# Shaping a nanobody against a bacterial superoxide dismutase

A tyrosine supplied the only aromatic ring in a largely helical site on the target, a superoxide dismutase from Gammaproteobacteria. The rest of the site mixed prolines and aliphatic side chains with polar and charged ones. The binder was a nanobody of 117 residues. Nothing described here was made or assayed, and every structure and binding effect is a prediction.

Target sequence: MKIFAISYRPPGTTEAAKEPQKIPEAYRAWELYKSGVFREMHWRADGKPGVVLVLECDTVDQAHEALNSLPMVIGGTLAFDVIPVGPYDHFDRLFREEFLG

Starting nanobody: QVQLQESGGGLVQPGGSLRLSCAASGSDISIASIGWYRQAPGKQREPVAISYSNGSISYAEPVKGRFTISRDNAQNKVYLQMNSLKPEDTAVYYCWLSEVGTPRGSWGQGTQVTVSS

Predicted starting complex, target first:
């Protein structure tokens, strides 16, 4: 299943607390990318700090396991809203015989 | 098949210490990430400490300065030294291992730690 994970900063997080975690974070994120769990990783461009991740997992629990193994999540300087998604299928309504005819 | 066996849990008074041990088989921990999670009653399982395959270590904020993770790669074991234990540390502690390139980690059966008067 495809899962979007949108990062946010837990209350009380400082840049000083995040700095020593940056290299370990990149290393663990690279491992998760190699495993196929992290499919895409994007910096936010809407003026807020953080990332948007696209994960491929069998279950939501697998997504949480992966995210919870990140150094910054363990250290409390990063958290994620986890949003499992499915295909948008409402366009088929436009091509059903009852609407065409 | 990766197997993980925890030991060293028990009942201890606040301020006491325990040392958890996890023996791994079916995987070489020297090239894996290995660590500890815990689950308190009524709570979700949360990470406590992870020793990553590149040698870096992460600790959850509530345990920093009190808990120390270490490896014995020759015996294929990981340890969690837990000092200055608090009632809030009461949980089942699970060993966790993630081989590079695998989509899922492996879990042990868990060992109970109870911090109470």
């Amino acid at each position: 299943m495809k899962i979007f994970a949108i990062s946010y900063r837990p209350p009380g997080t400082t840049e000083a607390a995040k700095e020593p975690q940056k290299i370990p974070e990149a290393y663990r994120a690279w491992e998760l990318y190699k495993s196929g769990v992290f499919r895409e990783m994007h910096w936010r461009a809407d003026g807020k700090p953080g990332v948007v991740l696209v994960l491929e997992c069998d279950t939501v629990d697998q997504a949480h396991e992966a995210l919870n193994s990140l150094p910054m999540v363990i250290g409390g300087t990063l958290a994620f809203d986890v949003i499992p998604v499915g295909p948008y299928d409402h366009f088929d309504r436009l091509f059903r015989e009852e609407f065409l005819g | 098949q990766v197997q993980l066996q925890e030991s060293g849990g028990g009942l201890v008074q606040p301020g006491g210490s325990l040392r958890l041990s996890c023996a791994a088989s079916g995987s070489d921990i020297s090239i894996a990430s290995i660590g500890w999670y815990r689950q308190a009653p009524g709570k979700q399982r949360e990470p406590v400490a992870i020793s990553y395959s590149n040698g870096s270590i992460s600790y959850a904020e509530p345990v920093k300065g009190r808990f120390t993770i270490s490896r014995d790669n020759a015996q294929n074991k990981v340890y969690l030294q837990m000092n200055s234990l608090k009632p809030e540390d009461t949980a089942v502690y699970y060993c966790w291992l993630s081989e590079v390139g695998t989509p899922r980690g492996s879990w042990g059966q868990g060992t109970q730690v109870t911090v109470s008067s």

Residues are numbered sequentially along each chain, without an antibody numbering scheme. In the starting model, the binder's CDR2 loop lay against target P24, Y27, R28, E31, S69, P71 and I74. CDR3 reached target R28, Q62, E65 and S69, while the framework touched E65, N68 and I74. All swaps were made in the binder, and each variant was built from and compared with the parent, the best design up to that point.

## 1. I50→R/Y59→I/R104→Q

With I50→R/Y59→I/R104→Q, predicted binding was far weaker, and the parent was kept. No reliable pose emerged. In the parent, binder I50 rested on target S69 and I74, Y59 grazed target I74 and G75, and R104 hydrogen-bonded to target Q62. A long, charged arginine may have suited the surface around I74 poorly, but the swaps could not be judged separately.

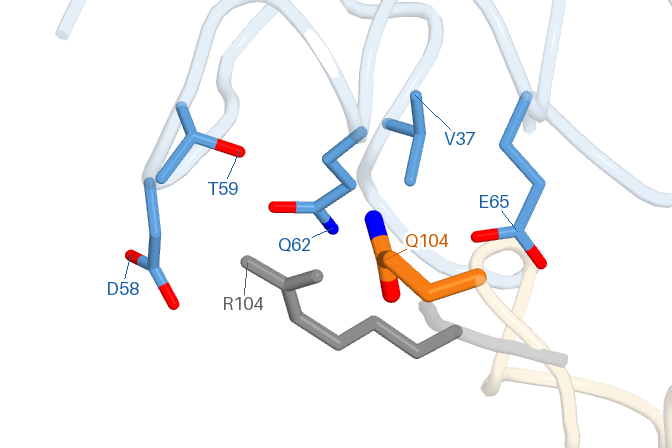
R104→Q, with the variant laid onto the parent's pose near target D58, Q62 and E65, showing the old side chain in gray, the new in orange and target residues in blue. Only one of the repeated predictions is pictured each time, with dashes for its possible hydrogen bonds; only those that persist from model to model count as bonds in the text.

## 2. I50→G/G101→H/R104→L

I50→G/G101→H/R104→L also gave a much poorer predicted binder and was dropped. Its placement on the target was uncertain. Glycine removed the binder side chain that had covered target S69 and I74, and leucine could not reproduce the hydrogen bond from R104 to target Q62. Histidine added bulk where G101 had skimmed target K34 and S35. Any of these could have contributed.

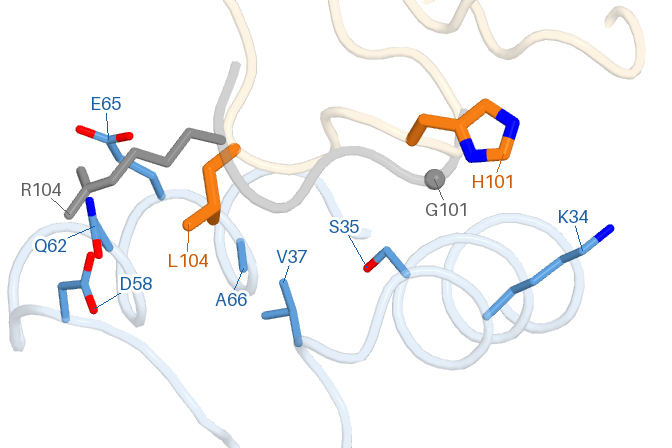
R104→L and G101→H with target K34, S35, D58, Q62 and E65.

## 3. S56→T/P103→A/R104→Q

The variant S56→T/P103→A/R104→Q scored below the parent in predicted binding and was set aside. Binder T56 still leaned on target P24, and Q104 kept the hydrogen bond and packing with target Q62. At position 103, however, the backbone hydrogen bond to Q62 disappeared, and the alanine only brushed target S35 and V37. Proline restricts the backbone, so its removal may have loosened CDR3, though it was not tested alone.

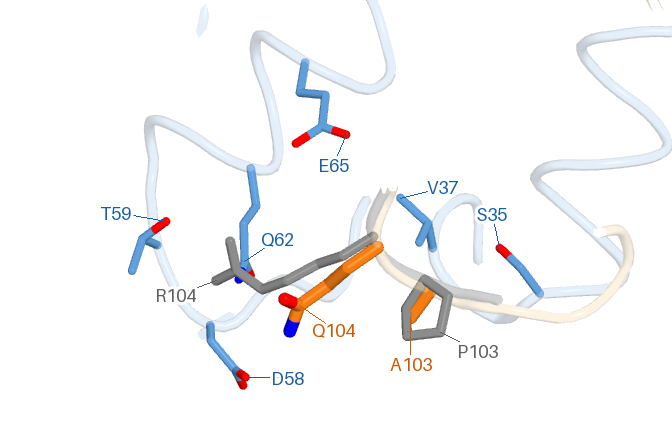
R104→Q and P103→A with target S35, V37, Q62 and E65.

## 4. S58→Y

The single swap S58→Y was predicted to impair binding severely, leaving the parent in place. The small binder serine had fitted against target P71 and I74, whereas the tyrosine variant had no dependable pose. Aromatic rings often pack well on such residues, but here there was probably too little room for one.

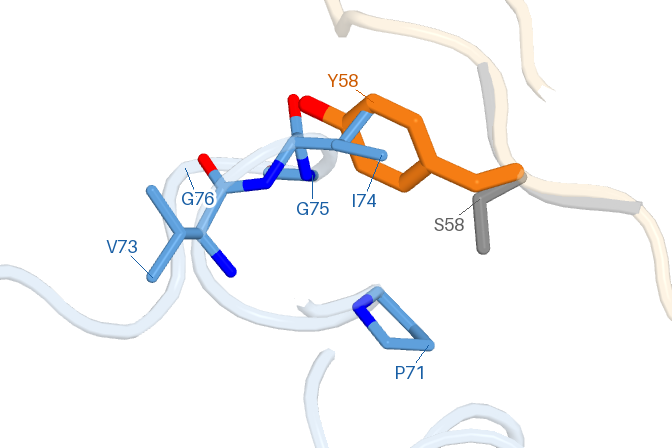
S58→Y, with the variant laid onto the parent's pose beside target P71, I74 and G75.

## 5. N54→I

N54→I was predicted to improve binding, and this variant became the parent. Binder N54 had lain against target Y27, and isoleucine kept that contact while extending to target P24. A branched hydrocarbon likely suited the nonpolar faces of these rings better than a polar amide did. The gain came despite the loss of a hydrogen bond from neighboring binder S53 to Y27.

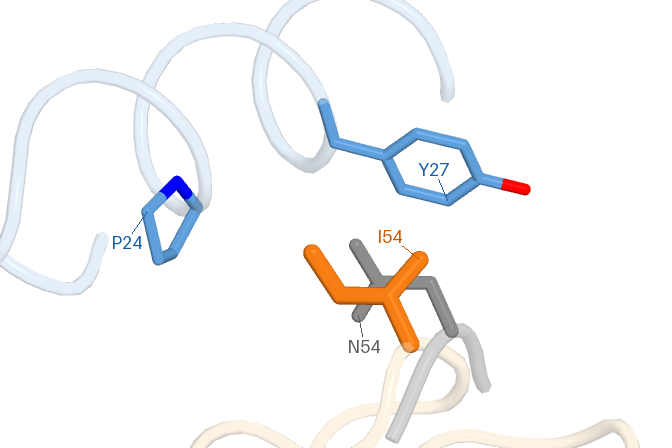
N54→I beside target P24 and Y27.

## 6. I29→V/I34→V/G105→S

Predicted binding was reduced by I29→V/I34→V/G105→S, so none of these swaps was kept. Binder positions 29 and 34, in CDR1, had no lasting contact with the target before or after. The backbone of G105 had hydrogen-bonded to target E65, but serine made no stable contact here. Binder I54 also left target P24, and P103 and R104 loosened their hold on target Q62. These scattered losses suggested a shift of the loops that could not be assigned to one swap.

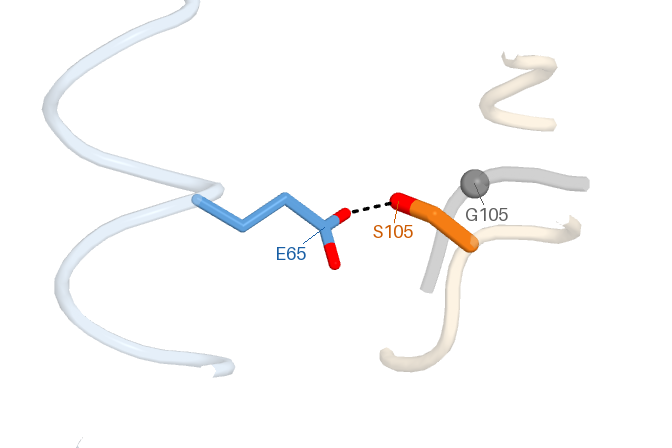
G105→S near target E65.

## 7. Y52→N/I54→A/S98→N

Y52→N/I54→A/S98→N scored far below the parent in predicted binding and was discarded. Binder Y52 had packed against target R28 and P71 while hydrogen-bonding to the backbone of target S69. The shorter asparagine gave all this up and touched target Y27 instead. Binder A54 reached Y27 but not P24, while N98 preserved the hydrogen bond to R28. New contacts elsewhere, including hydrogen bonds from binder S33 to target E31 and from S53 to Y27, apparently could not repay the lost packing.

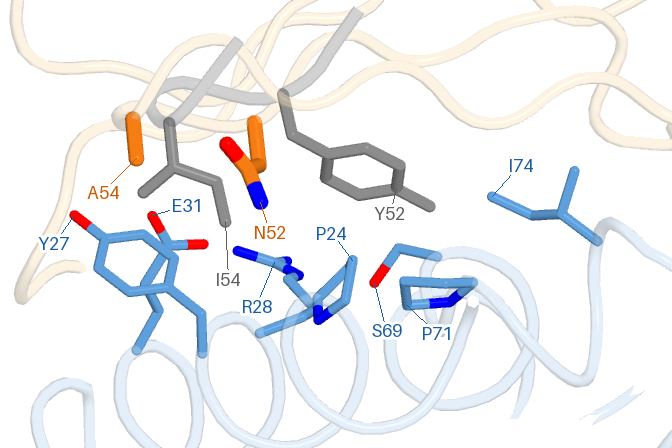
Y52→N and I54→A with target P24, Y27, R28, S69 and P71.

## 8. Y52→K/S58→N/S98→G

For Y52→K/S58→N/S98→G, predicted binding was greatly reduced, and the parent stood. The variant could not be placed with confidence. Lysine replaced the ring of binder Y52 with a positive charge close to target R28, a potentially repulsive pairing. Asparagine enlarged position 58 beside target I74, and glycine removed the S98 hydroxyl that had bonded to R28. Each was a plausible cost.

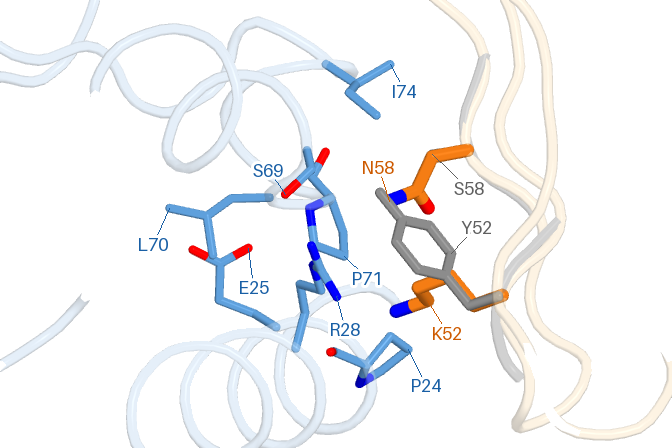
Y52→K and S58→N, with the variant laid onto the parent's pose near target R28, S69, P71 and I74.

## 9. S33→N

S33→N left predicted binding essentially unchanged and was not adopted. Binder S33 had only just reached target E31, and the longer asparagine formed a hydrogen bond to it. Meanwhile, the backbone bond from binder P103 to target Q62 was lost. The changes may have canceled, or the new bond may have been worth little more than the bonds to water it replaced.

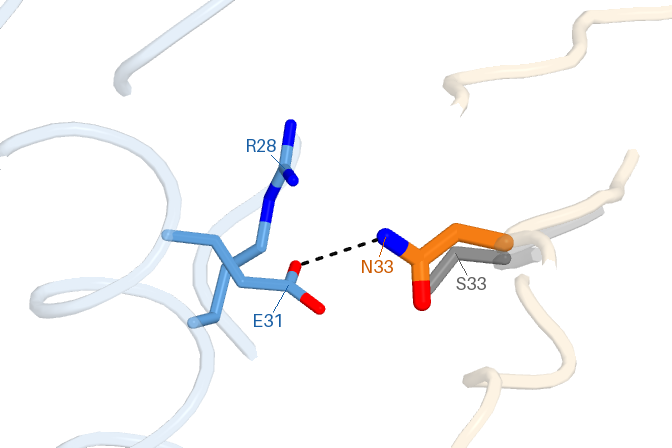
S33→N near target R28 and E31.

## 10. S33→N/G55→S/S58→G

The combination S33→N/G55→S/S58→G was a better predicted binder and became the parent. Binder N33 again hydrogen-bonded to target E31, this time with the P103 bond intact. Position 55 stayed clear of the target, and G58 only grazed target I74, against which serine had packed. Since S33→N alone had been neutral, the gain seemed to need one or both CDR2 swaps. They may have let the loop settle more comfortably, but their contacts did not explain the result.

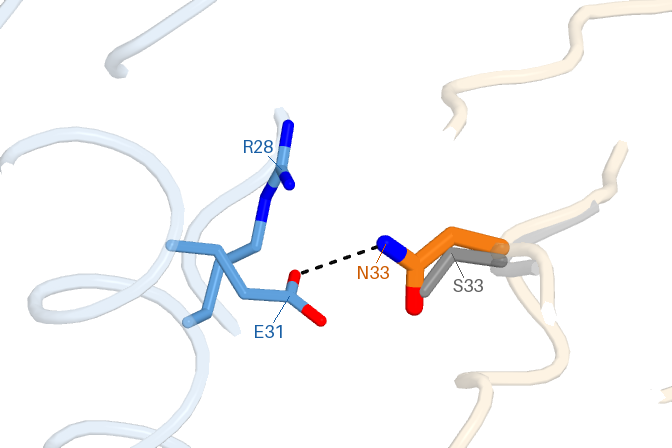
S33→N with target R28 and E31.

## 11. N33→R/S98→A/G101→K

N33→R/S98→A/G101→K made predicted binding much weaker and was not carried forward. There was no trustworthy pose to inspect. Arginine replaced the binder amide bonded to target E31, and alanine could not keep the hydrogen bond from S98 to target R28. Lysine added length and charge where G101 had lightly touched target E31, K34 and S35. Crowding or repulsion from R28 and K34 may have outweighed any attraction to E31.

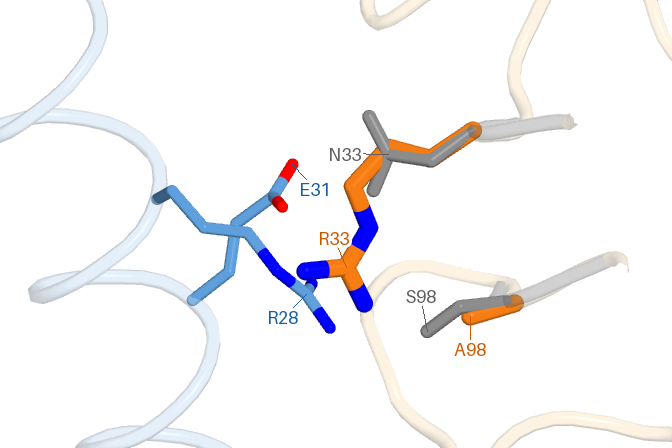
N33→R and S98→A, with the variant laid onto the parent's pose beside target R28 and E31.

## 12. I31→E/T102→K/G105→S

With I31→E/T102→K/G105→S, predicted binding was improved, and all three swaps entered the parent. Binder position 31 remained away from the target, and K102, like the threonine before it, only skimmed target S35. The clearest change was around target E65. Binder S105 hydrogen-bonded to it in place of the glycine backbone, framework Y37 bonded to its backbone, and W96 packed against it.

This closer fit may have outweighed the loss of the P103 bond and R104 packing at target Q62. G105→S had also been part of variant 6, where it made no stable contact, so its effect appeared to depend on the surrounding sequence.

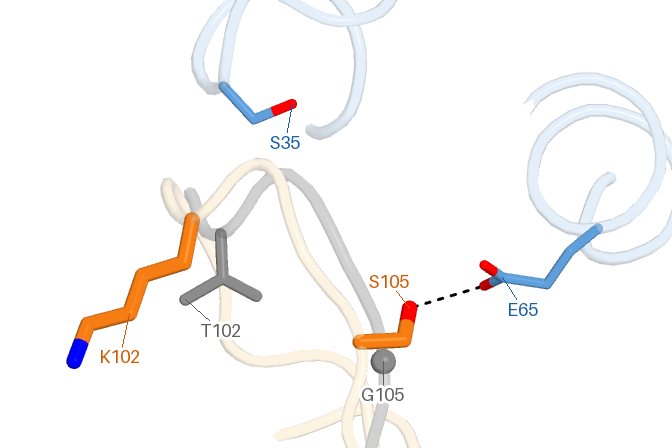
G105→S and T102→K with target S35 and E65.

## 13. I50→V/I54→P/V100→F

I50→V/I54→P/V100→F was predicted to impair binding sharply, and the parent was retained. The shorter binder V50 held target I74 but lost S69, and P54 lost both target P24 and Y27. F100 added target K34 to the E31 contact that valine had made. The backbone hydrogen bond made by binder Y37 moved from target E65 to N68, and the bonds from S53 to target E31 and W96 to target E65 broke. The swaps together seemed to have unseated much of the interface.

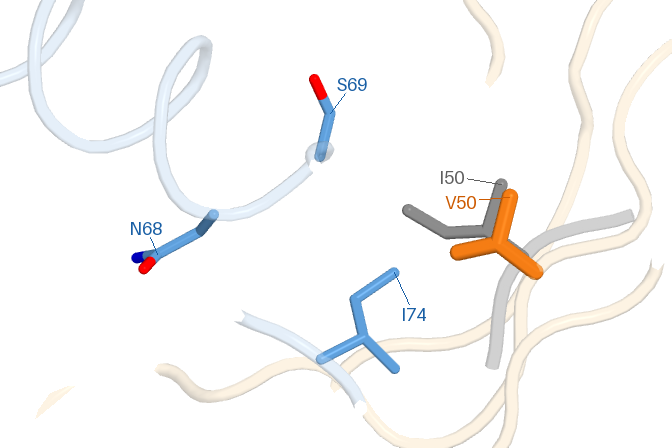
I50→V beside target N68, S69 and I74.

## 14. I29→V/I57→P/V100→I

I29→V/I57→P/V100→I scored about level with the parent in predicted binding and did not replace it. Binder positions 29 and 57 remained out of steady contact, and I100 lay on target E31 as valine had. Within CDR2, S55 took over the contact with target P24 from I54 and S56, while S53 lost its hydrogen bond to E31. The rearrangement carried no evident net cost.

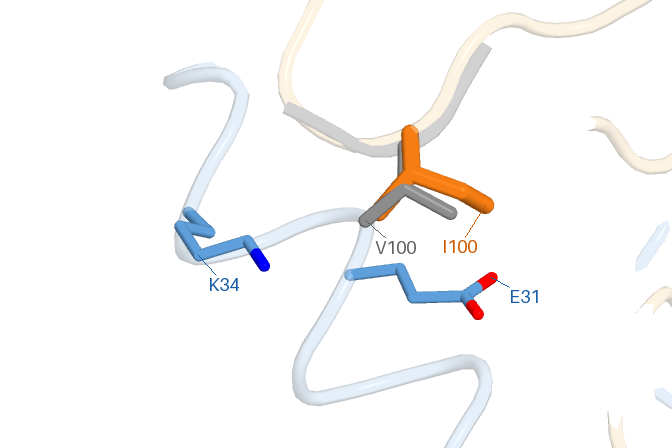
V100→I with target E31 and K34.

## 15. I57→P

On its own, I57→P also left predicted binding about the same, and the parent stayed. Neither binder side chain engaged the target, yet the rearrangement recurred: S55 replaced I54 and S56 on target P24, and S53 released target E31. The proline was therefore enough to cause it, probably by constraining the CDR2 backbone.

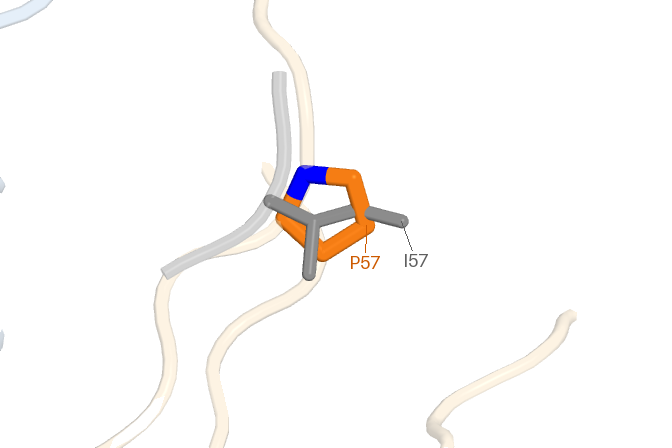
I57→P, with no target residue close enough to be drawn.

## 16. Y52→F

Y52→F produced a far poorer predicted binder and was rejected. The binder's phenylalanine still packed on target R28 and P71 and even reached I74, but without a hydroxyl it lost the hydrogen bond to the backbone of target S69. Binder Y37 also lost its bond to the backbone of target E65, and W96 its packing on that residue. The hydroxyl thus appeared to help hold the wider interface in register, which ring packing alone could not do.

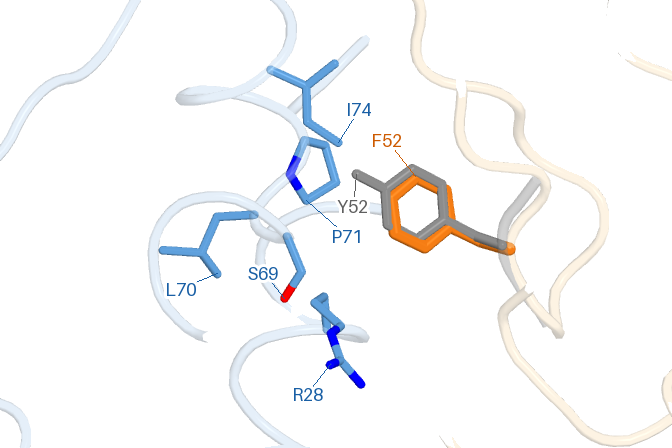
Y52→F with target R28, S69, P71 and I74.

## 17. D28→I/A32→N/S56→Y

Predicted binding was stronger with D28→I/A32→N/S56→Y, which became the parent. Binder positions 28 and 32 made no persistent target contact in either form. S56 had touched only target P24, whereas tyrosine spanned P24 and P71. Aromatic rings pack well against proline, making this the likeliest source of the gain, although indirect help from the CDR1 swaps could not be excluded.

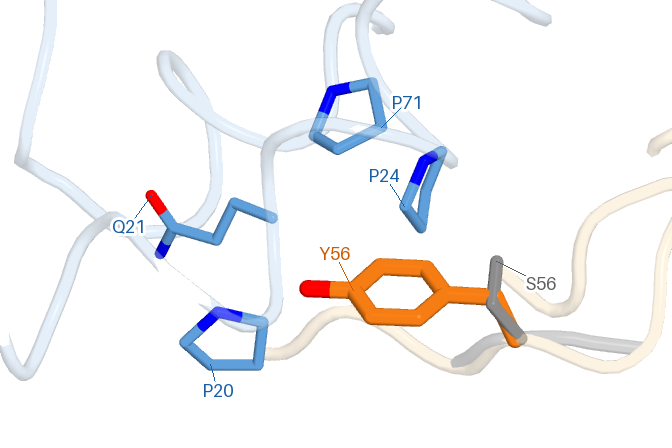
S56→Y with target P20, Q21, P24 and P71.

## 18. N33→R

The lone swap N33→R greatly reduced predicted binding, and the parent was kept. Binder R33 formed a salt bridge with target E31 in place of the asparagine's hydrogen bond. However, binder S53 lost its bond to E31, and I54 came away from both target P24 and Y27. The long arginine probably reached its partner at the cost of displacing CDR2, a reading also consistent with variant 11.

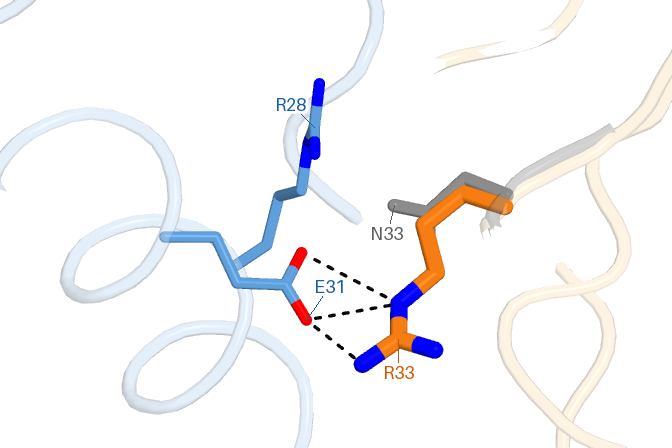
N33→R beside target R28 and E31.

## The final design and what the site favored

Variant 17 was the best design overall, with a confidently modeled interface and far stronger predicted binding than the start. It combined the swaps of variants 5, 10, 12 and 17.

Final nanobody: QVQLQESGGGLVQPGGSLRLSCAASGSIISENNIGWYRQAPGKQREPVAISYSISYIGYAEPVKGRFTISRDNAQNKVYLQMNSLKPEDTAVYYCWLSEVGKPRSSWGQGTQVTVSS

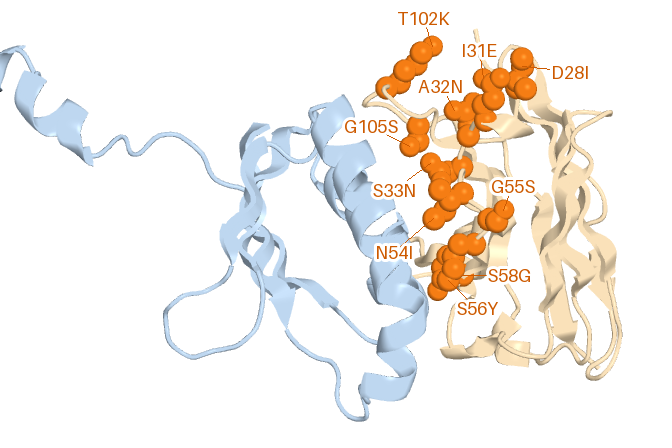
The whole final complex, with the target in pale blue, the binder in pale orange and side chains that differ from the start as orange spheres.

The predictions favored nonpolar cover for the target's rings and aliphatic surface. Binder I54 lay on target P24 and Y27, Y56 bridged P24 and P71, and I50 and framework P47 covered I74. Binder position 52 called for tyrosine, with its ring on target R28 and P71 and its hydroxyl available to the S69 backbone. Of these choices, only I54 and Y52 were supported by single swaps.

Around the target's charges, the favored binder side chains were mostly neutral hydrogen-bonding ones: N33 and S53 for target E31, S98 for target R28, and Y37, W96 and S105 for target E65, with W107 packed alongside. Binder R104 formed a salt bridge with target D58 in the final model, though its contribution was never isolated.

The predictions favored keeping binder position 58 small and avoiding arginine at 33 or loss of the hydroxyl at 52. Less certainly, they argued against replacing I50, S98 or R104, which were changed only alongside other residues. A new polar contact was not worth having if it cost the CDR2 packing on target P24 and Y27.